Client: My target is the endoribonuclease YbeY from Actinomycetota: MAKSNNTLNVVFVDEQKEPSTELTVRNEEIVGLATAVLDEEGLSDRLIEVNIYFVDEESIANLNAQHMDQIGPTDVLAFPLDDPKKSDNHDEFLLLGDVVICPKVADRQATNHSYEAEISLLLIHGILHLLGYDHAKEDERLIMEKRQQDILQEYGLDKK

The starting binder is this nanobody: EVQLVESGGGLVQPGGSLRLSCAASGFTVDSARMAWFRQAPGKEREFVAESIGVDTAIYGASVVGRFTMSRDDSKNTVYLQMNSLRAEDTAVYYCAARDRLRLRGEFEYWGQGTLVTVSS

The predicted pose of the binder on its target:
């Protein structure tokens, strides 16, 4: 189905001061991948919004220090809001939350695959966190890793 | 009819502080993504801050650590506390809002702007 016909609302915002012209990912690719993750999780018929942000290293380091008690920049942070598993009303609008990615950190950490594959991995990871997956629990970590691997094979291997 | 009205701008010395306000009408601030932008003379508009999550914000690299965004839902108002001001912070500051349920990340609603001048 075309995006204009579904209930999922994926919002992508690039808030970097000087985005690299060499490290670009198309809006449609971000929105498409996020939508695919939500569809795989059975949420394609829900009234859900998720926001995806690209930010500078200093910005994500500030968030990381304030919310993760860690120092320095990181590649991705997730900020959950509404939990779709706690709502029986599928007509209710839900704000799933926010995924914040720092492309410059992602580029430095992309060691065995492309920058685009790394961004895809971080996006999938962030969305699964918004959905309540907890990588500290072994069974949930394995599910997250399998989801990431499956989607990377569909999108990321073709872009290497 | 959505309206955003900024206030609190003015002249301040380097190292000083200033608090900007953005009063919203036509919607509630907790139902939208609220942001601050600024534009210095001859420069492109620059991202300053945007609310995320429950009680935090993303800050632009030029202001992180010095500026703090907050809101008062009872007054339907968002604030920008600006500390340790520098000459390069001189700009017109705009409050902006975007609909949480739109498919695009573009800010639809903008205030008129309030001028902040940092000069010795």
């Amino acid at each position: 189905m075309a995006k204009s016909n579904n209930t999922l609302n994926v919002v992508f915002v690039d808030e970097q001061k000087e985005p690299s012209t060499e490290l670009t990912v198309r809006n449609e690719e971000i929105v498409g991948l996020a939508t695919a993750v939500l569809d795989e999780e059975g949420l394609s018929d829900r009234l859900i919004e998720v926001n995806i942000y690209f930010v500078d290293e200093e910005s994500i380091a500030n968030l990381n220090a304030q919310h993760m008690d860690q120092i320095g920049p990181t590649d991705v942070l997730a900020f959950p809001l509404d939990d779709p598993k706690k709502s029986d009303n599928h007509d209710e609008f839900l704000l799933l939350g926010d995924v914040v990615i720092c492309p410059k950190v992602a580029d430095r950490q992309a060691t065995n695959h492309s920058y685009e594959a790394e961004i895809s991995l971080l996006l999938i990871h962030g969305i699964l966190h918004l959905l309540g997956y907890d990588h500290a629990k072994e069974d949930e970590r394995l599910i997250m890793e399998k989801r990431q691997q499956d989607i990377l094979q569909e999108y990321g291997l073709d872009k290497k | 009819e959505v309206q955003l009205v900024e206030s609190g701008g003015g002249l301040v010395q380097p190292g000083g502080s200033l608090r900007l306000s953005c009063a919203a009408s036509g919607f509630t601030v907790d139902s939208a993504r609220m942001a601050w932008f600024r534009q210095a003379p001859g420069k492109e508009r620059e991202f300053v801050a945007e609310s995320i999550g429950v009680d935090t914000a993303i800050y632009g690299a030029s202001v992180v650590g010095r500026f703090t965004m907050s809101r008062d839902d009872s007054k339907n108002t968002v604030y920008l506390q600006m500390n340790s001001l520098r000459a390069e912070d001189t700009a017109v500051y705009y409050c902006a809002a975007r609909d949480r349920l739109r498919l695009r990340g573009e800010f639809e609603y903008w205030g008129q702007g309030t001028l902040v001048t940092v000069s010795s």

How does it sit?

Consultant: Every structure and binding effect here is computed, not measured. Numbering is sequential along each chain. In CDR1, Arg33 forms a salt bridge with target Asp98. CDR2 gathers Glu50, Ile52 and Ile58 around target Tyr53, on a strand. In CDR3, Arg98 hydrogen-bonds to target Asn51 and Tyr53, while Arg100 and Leu101 reach the target loop carrying Phe93 and Leu95. The framework meets target Glu15, Lys17 and Glu58.

Client: Take Gly53 to Thr in CDR2, with Leu103 to Arg and Gly105 to Pro in CDR3. Gly53 makes a backbone hydrogen bond to target Asp98; the others graze the strand around target Val11. Should I expect binding to change?

Consultant: Yes, for the better, by prediction, so this becomes the baseline. The new residues touch the target only lightly, so contacts don't explain the gain. Replacing two flexible glycines may steady the loops.

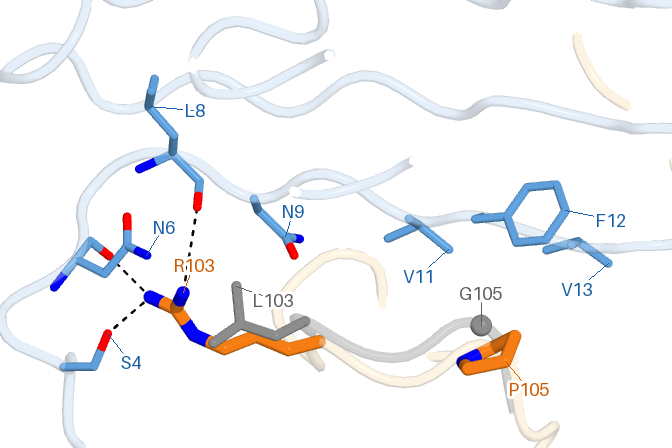
Leu103 to Arg and Gly105 to Pro, old side chains gray and new orange, with target Asn9, Val11 and Val13 in blue. Throughout, dashed lines are the polar contacts of just the one model drawn; the discussion ignores those that don't recur across predictions.

Client: Could Arg33 to Pro, Glu50 to Gln, Leu101 to Pro and Arg102 to Ile cost some grip? The originals contact target Asp98, Tyr53, Phe93 and Asn9, respectively.

Consultant: Yes, the predicted grip loosens greatly, and no reliable pose emerges. Losing the salt bridge or straining the loops with prolines could be responsible.

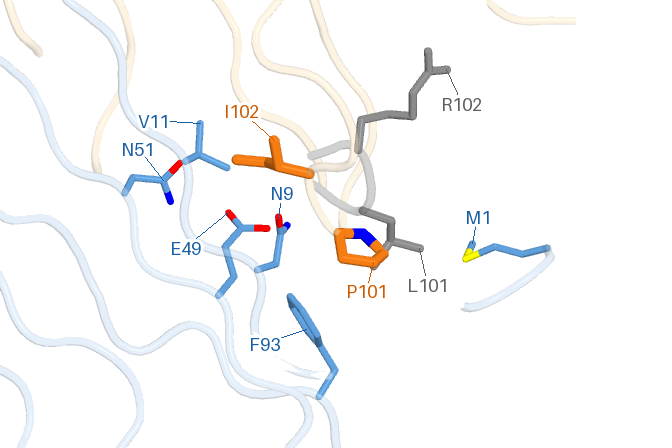
Leu101 to Pro and Arg102 to Ile, overlaid on the baseline pose near target Asn9 and Phe93.

Client: What follows from Val54 to Arg with Leu101 to Arg? Val54, in CDR2, has no steady partner; Leu101 rests on target Phe93.

Consultant: Decline, as predicted, so the baseline stays. Arg54 hydrogen-bonds to the backbone of target Pro80, but Arg101 finds no lasting contact in this design. Uncovering target Phe93 may be the cost.

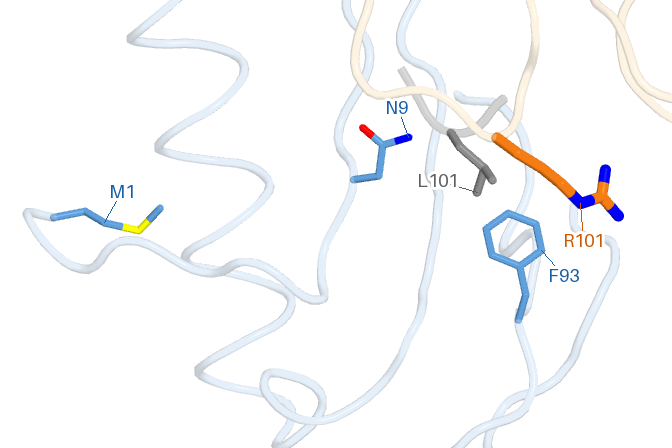
Leu101 to Arg, with target Asn9 and Phe93.

Client: Do Tyr59 to Thr, Asp99 to Leu, Leu101 to Arg and Arg104 to Gly make a stronger binder? Tyr59 has a backbone hydrogen bond to target Ser59, Asp99 lacks a partner, Leu101 meets target Phe93, and Arg104 grazes target Val11.

Consultant: Yes, it is predicted to be stronger and becomes the baseline. Thr59 keeps the backbone bond, while Arg101 here lies against target Phe93 and adds a backbone bond to target Glu49. That may help, but no mutation can be credited alone.

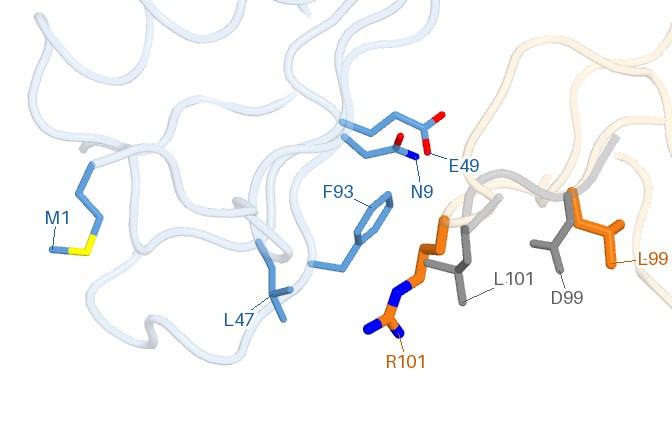
Leu101 to Arg and Asp99 to Leu, with target Glu49 and Phe93.

Client: Should Ile58 to Gly with Arg100 to Lys leave binding intact, or change it? Ile58 touches target Tyr53 and Val55; Arg100 pairs with target Glu49 and covers target Phe93 and Leu95.

Consultant: Expect a change, much for the worse, with no dependable pose. Glycine removes a hydrophobic side chain, probably leaving a gap, though lysine may contribute.

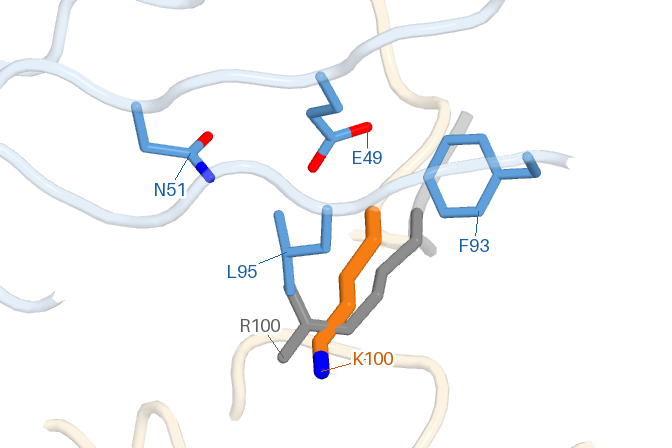
Arg100 to Lys, overlaid on the baseline pose near target Glu49, Phe93 and Leu95.

Client: Could Val54 to Arg with Arg100 to Phe cost grip? Val54 still lacks a partner, and Arg100 has that salt bridge to target Glu49.

Consultant: No, the modelled grip tightens, and both join the baseline. Phe100 lies against target Glu49, Phe93 and Leu95, Arg54 brushes target Leu81, and Arg98 regains a hydrogen bond to target Tyr53. An aromatic ring plausibly suits that largely hydrophobic patch.

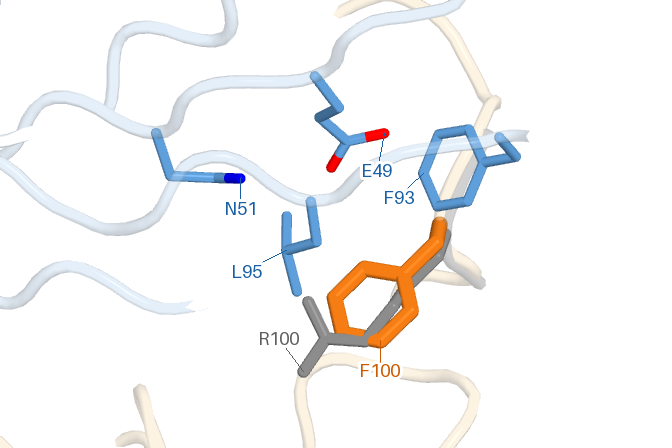
Arg100 to Phe, with target Glu49, Phe93 and Leu95.

Client: A verdict on Ile52 to Val with Asp55 to Tyr? Ile52 sits against target Tyr53 and Phe79; Asp55 has no stable contact.

Consultant: Decline, and a large predicted one. Val52 meets target Asp98 instead of those rings, and Tyr55 finds no partner. Valine may be too short to fill the space.

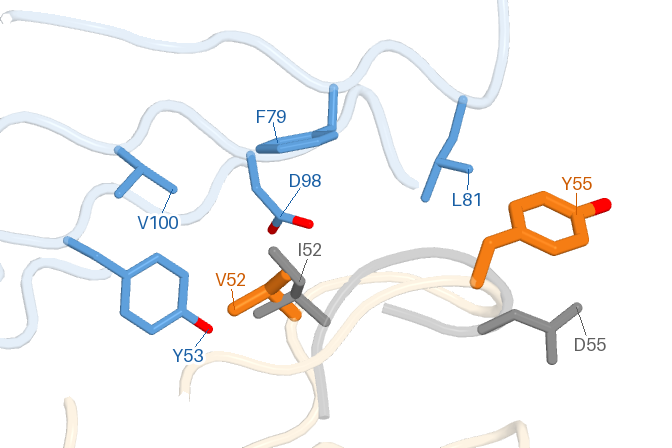
Ile52 to Val and Asp55 to Tyr, with target Tyr53, Phe79 and Asp98.

Client: Is a design with Arg98, Arg101 and Arg103 each to Lys, plus Gly104 to Ala, stronger? Arg98 bonds to target Asn51 and Tyr53, Arg101 meets target Glu49 and Phe93, and the others only skim the surface.

Consultant: No, it is computed to be far weaker. Lys101 keeps its contacts and Lys103 gains some, but Lys98 loses both hydrogen bonds, and Pro105 leaves target Val13. Lysine probably cannot replace arginine's broad, branched tip at position 98.

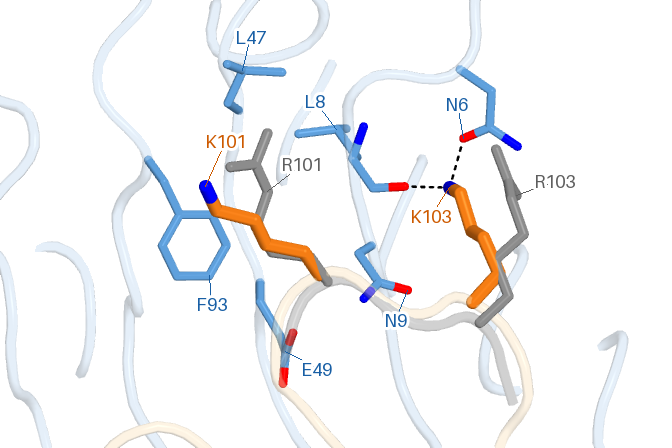
Arg101 to Lys and Arg103 to Lys, with target Asn6, Glu49 and Phe93.

Client: Should Thr56 to Ile, Arg98 to Phe and Arg103 to Val change binding? Thr56 hydrogen-bonds to target His67, on a helix, Arg98 has its two bonds, and Arg103 grazes target Asn6 and Asn9.

Consultant: Yes, the prediction is much worse. Ile56 contacts target His67 and Phe79, but Phe98 holds nothing steadily and Arg33 loses its salt bridge. I suspect the lost polar contacts.

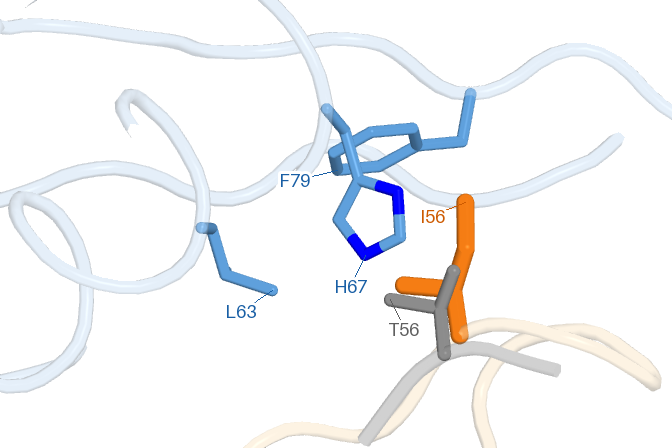
Thr56 to Ile, with target Leu63, His67 and Phe79.

Client: Could Ile52 to Ala with Arg98 to Ser loosen the grip? Both originals contact target Tyr53.

Consultant: Yes, the predicted grip loosens sharply, leaving no trustworthy pose. Such small side chains presumably reach too little of the target's strands.

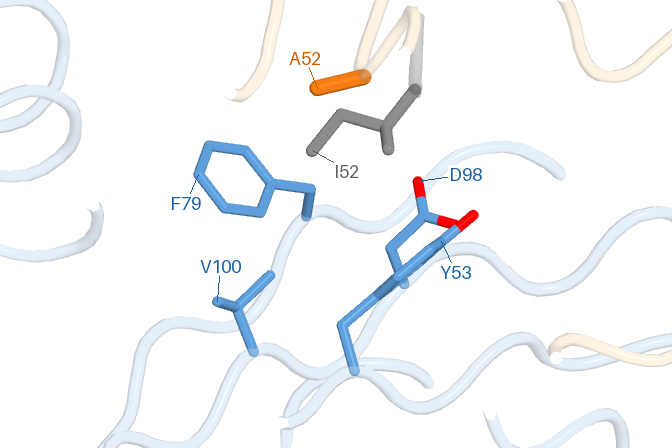
Ile52 to Ala, overlaid on the baseline pose near target Tyr53 and Phe79.

Client: What is the effect of Ile52 to Leu, Thr53 to Ala, Thr56 to Ile and Arg101 to Leu? The first three touch target Tyr53, Phe79, Asp98 and His67 between them; Arg101 meets target Glu49 and Phe93.

Consultant: None to speak of is predicted, so the baseline stays. Leu52 still reaches target Tyr53, and Leu101 keeps arginine's contacts while adding target Leu47. Ala53 loses its hold, perhaps offset by Ile56 reaching target Phe79.

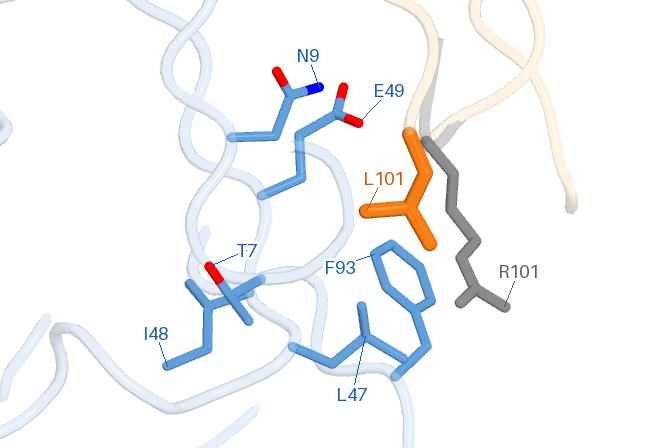
Arg101 to Leu, with target Leu47, Glu49 and Phe93.

Client: Is Arg33 to Met with Asp55 to Phe stronger? Arg33 bonds to target Tyr53 and Asp98; Asp55 remains unpartnered.

Consultant: No, it is predicted to be far weaker, without a credible pose. Uncharged methionine cannot form the salt bridge, a likely cause.

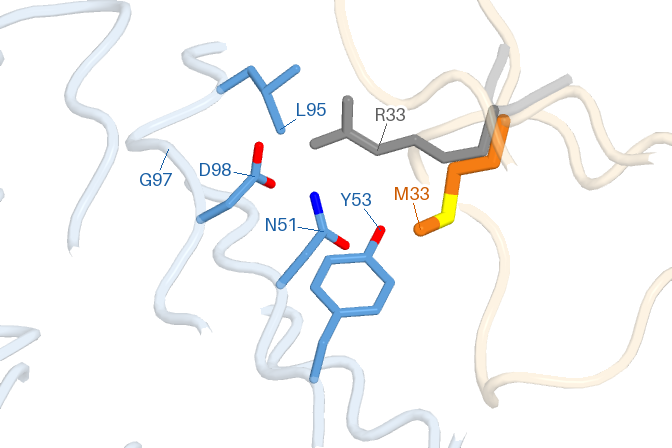
Arg33 to Met, with target Tyr53 and Asp98.

Client: Should Thr56 to Pro, Ile58 to Leu and Gly104 to Ser leave binding intact? Thr56 bonds to target His67, Ile58 covers target Tyr53 and Val55, and Gly104 grazes target Val11.

Consultant: Expect a large change for the worse. Leu58 touches more of the target, but Pro56 loses its hydrogen bond and Pro105 leaves target Val13. Proline or the loss of glycine may distort a loop; the contacts don't settle which.

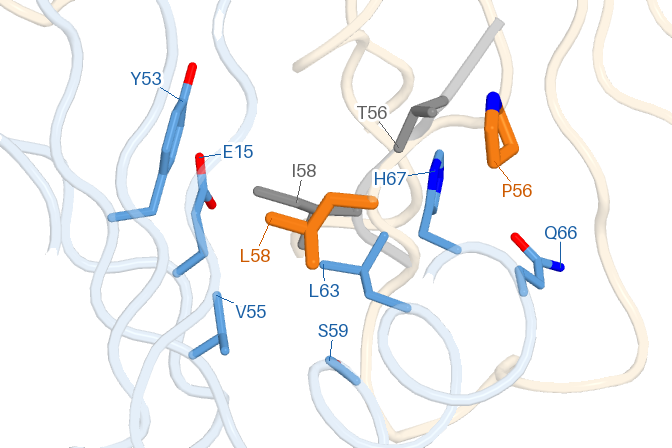
Ile58 to Leu and Thr56 to Pro, with target Tyr53, Val55 and His67.

Client: Could Thr59 to Pro, Arg98 to Phe and Phe100 to Tyr cost grip? Thr59 bonds to target Ser59, Arg98 to target Asn51 and Tyr53, and Phe100 covers the patch around target Phe93.

Consultant: Yes, the computed grip is far looser, and the pose is uncertain. Losing Arg98 is again a suspect, and proline cannot donate a backbone hydrogen bond.

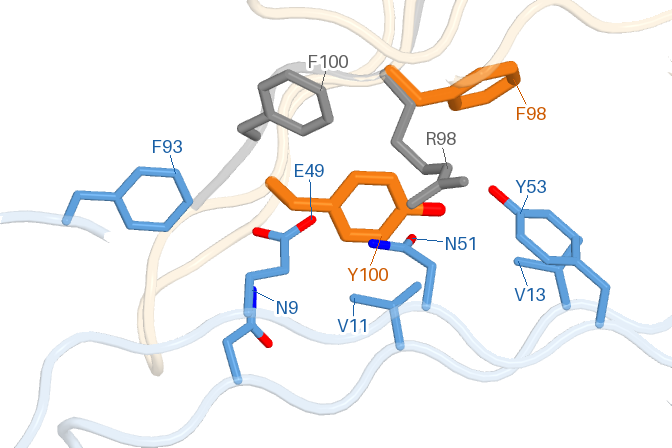
Phe100 to Tyr and Arg98 to Phe, overlaid on the baseline pose near target Asn51, Tyr53 and Phe93.

Client: A verdict on Arg33 to Lys, Arg102 to Met, Arg103 to Gln and Pro105 to Tyr? Arg33 bonds to target Tyr53 and Asp98, Arg102 and Arg103 meet target Asn9, and Pro105 rests on target Val13.

Consultant: Decline, predicted to be steep. Lys33 keeps the salt bridge but not the bond to target Tyr53, and Met102 keeps a backbone bond. Tyr105 disengages and some framework contacts vanish, so several losses may add up.

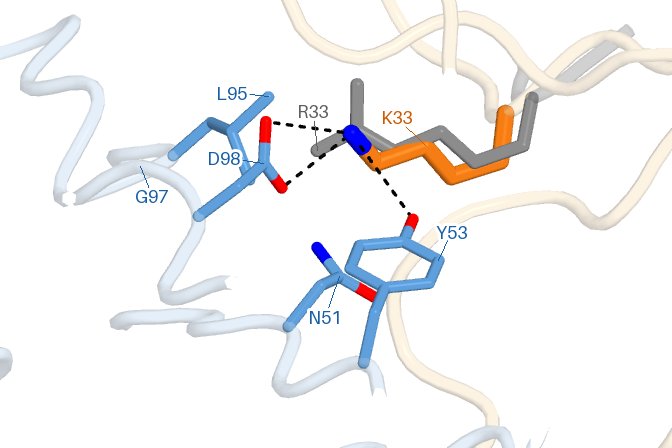
Arg33 to Lys, with target Asn51, Tyr53 and Asp98.

Client: Which design is best overall?

Consultant: The baseline carrying Gly53 to Thr, Val54 to Arg, Tyr59 to Thr, Asp99 to Leu, Arg100 to Phe, Leu101 to Arg, Leu103 to Arg, Arg104 to Gly and Gly105 to Pro. It has a confidently modelled interface and is predicted to bind far better than the start: EVQLVESGGGLVQPGGSLRLSCAASGFTVDSARMAWFRQAPGKEREFVAESITRDTAITGASVVGRFTMSRDDSKNTVYLQMNSLRAEDTAVYYCAARLFRRRGPEFEYWGQGTLVTVSS

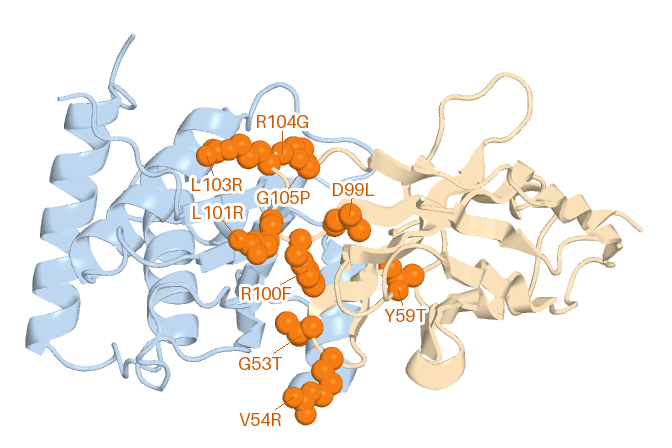
The final complex, with the target pale blue, the binder pale orange and the changed side chains as orange spheres.

Client: What does this target want from a binder?

Consultant: The predictions favor surrounding target Tyr53 with both polar and hydrophobic partners: binder arginines at 33 and 98, which also reach target Asp98 and Asn51, and isoleucines at 52 and 58, with leucine apparently tolerated at 52. They favor phenylalanine at binder position 100 against target Phe93 and Leu95, a long side chain at 101, charged or not, and Gly104 with Pro105 beside the target's strand.

They argue against replacing either key arginine, even with lysine, shrinking binder positions 52 or 58, or adding prolines at hydrogen-bonding positions. Because the mutations come in groups, each preference remains an inference.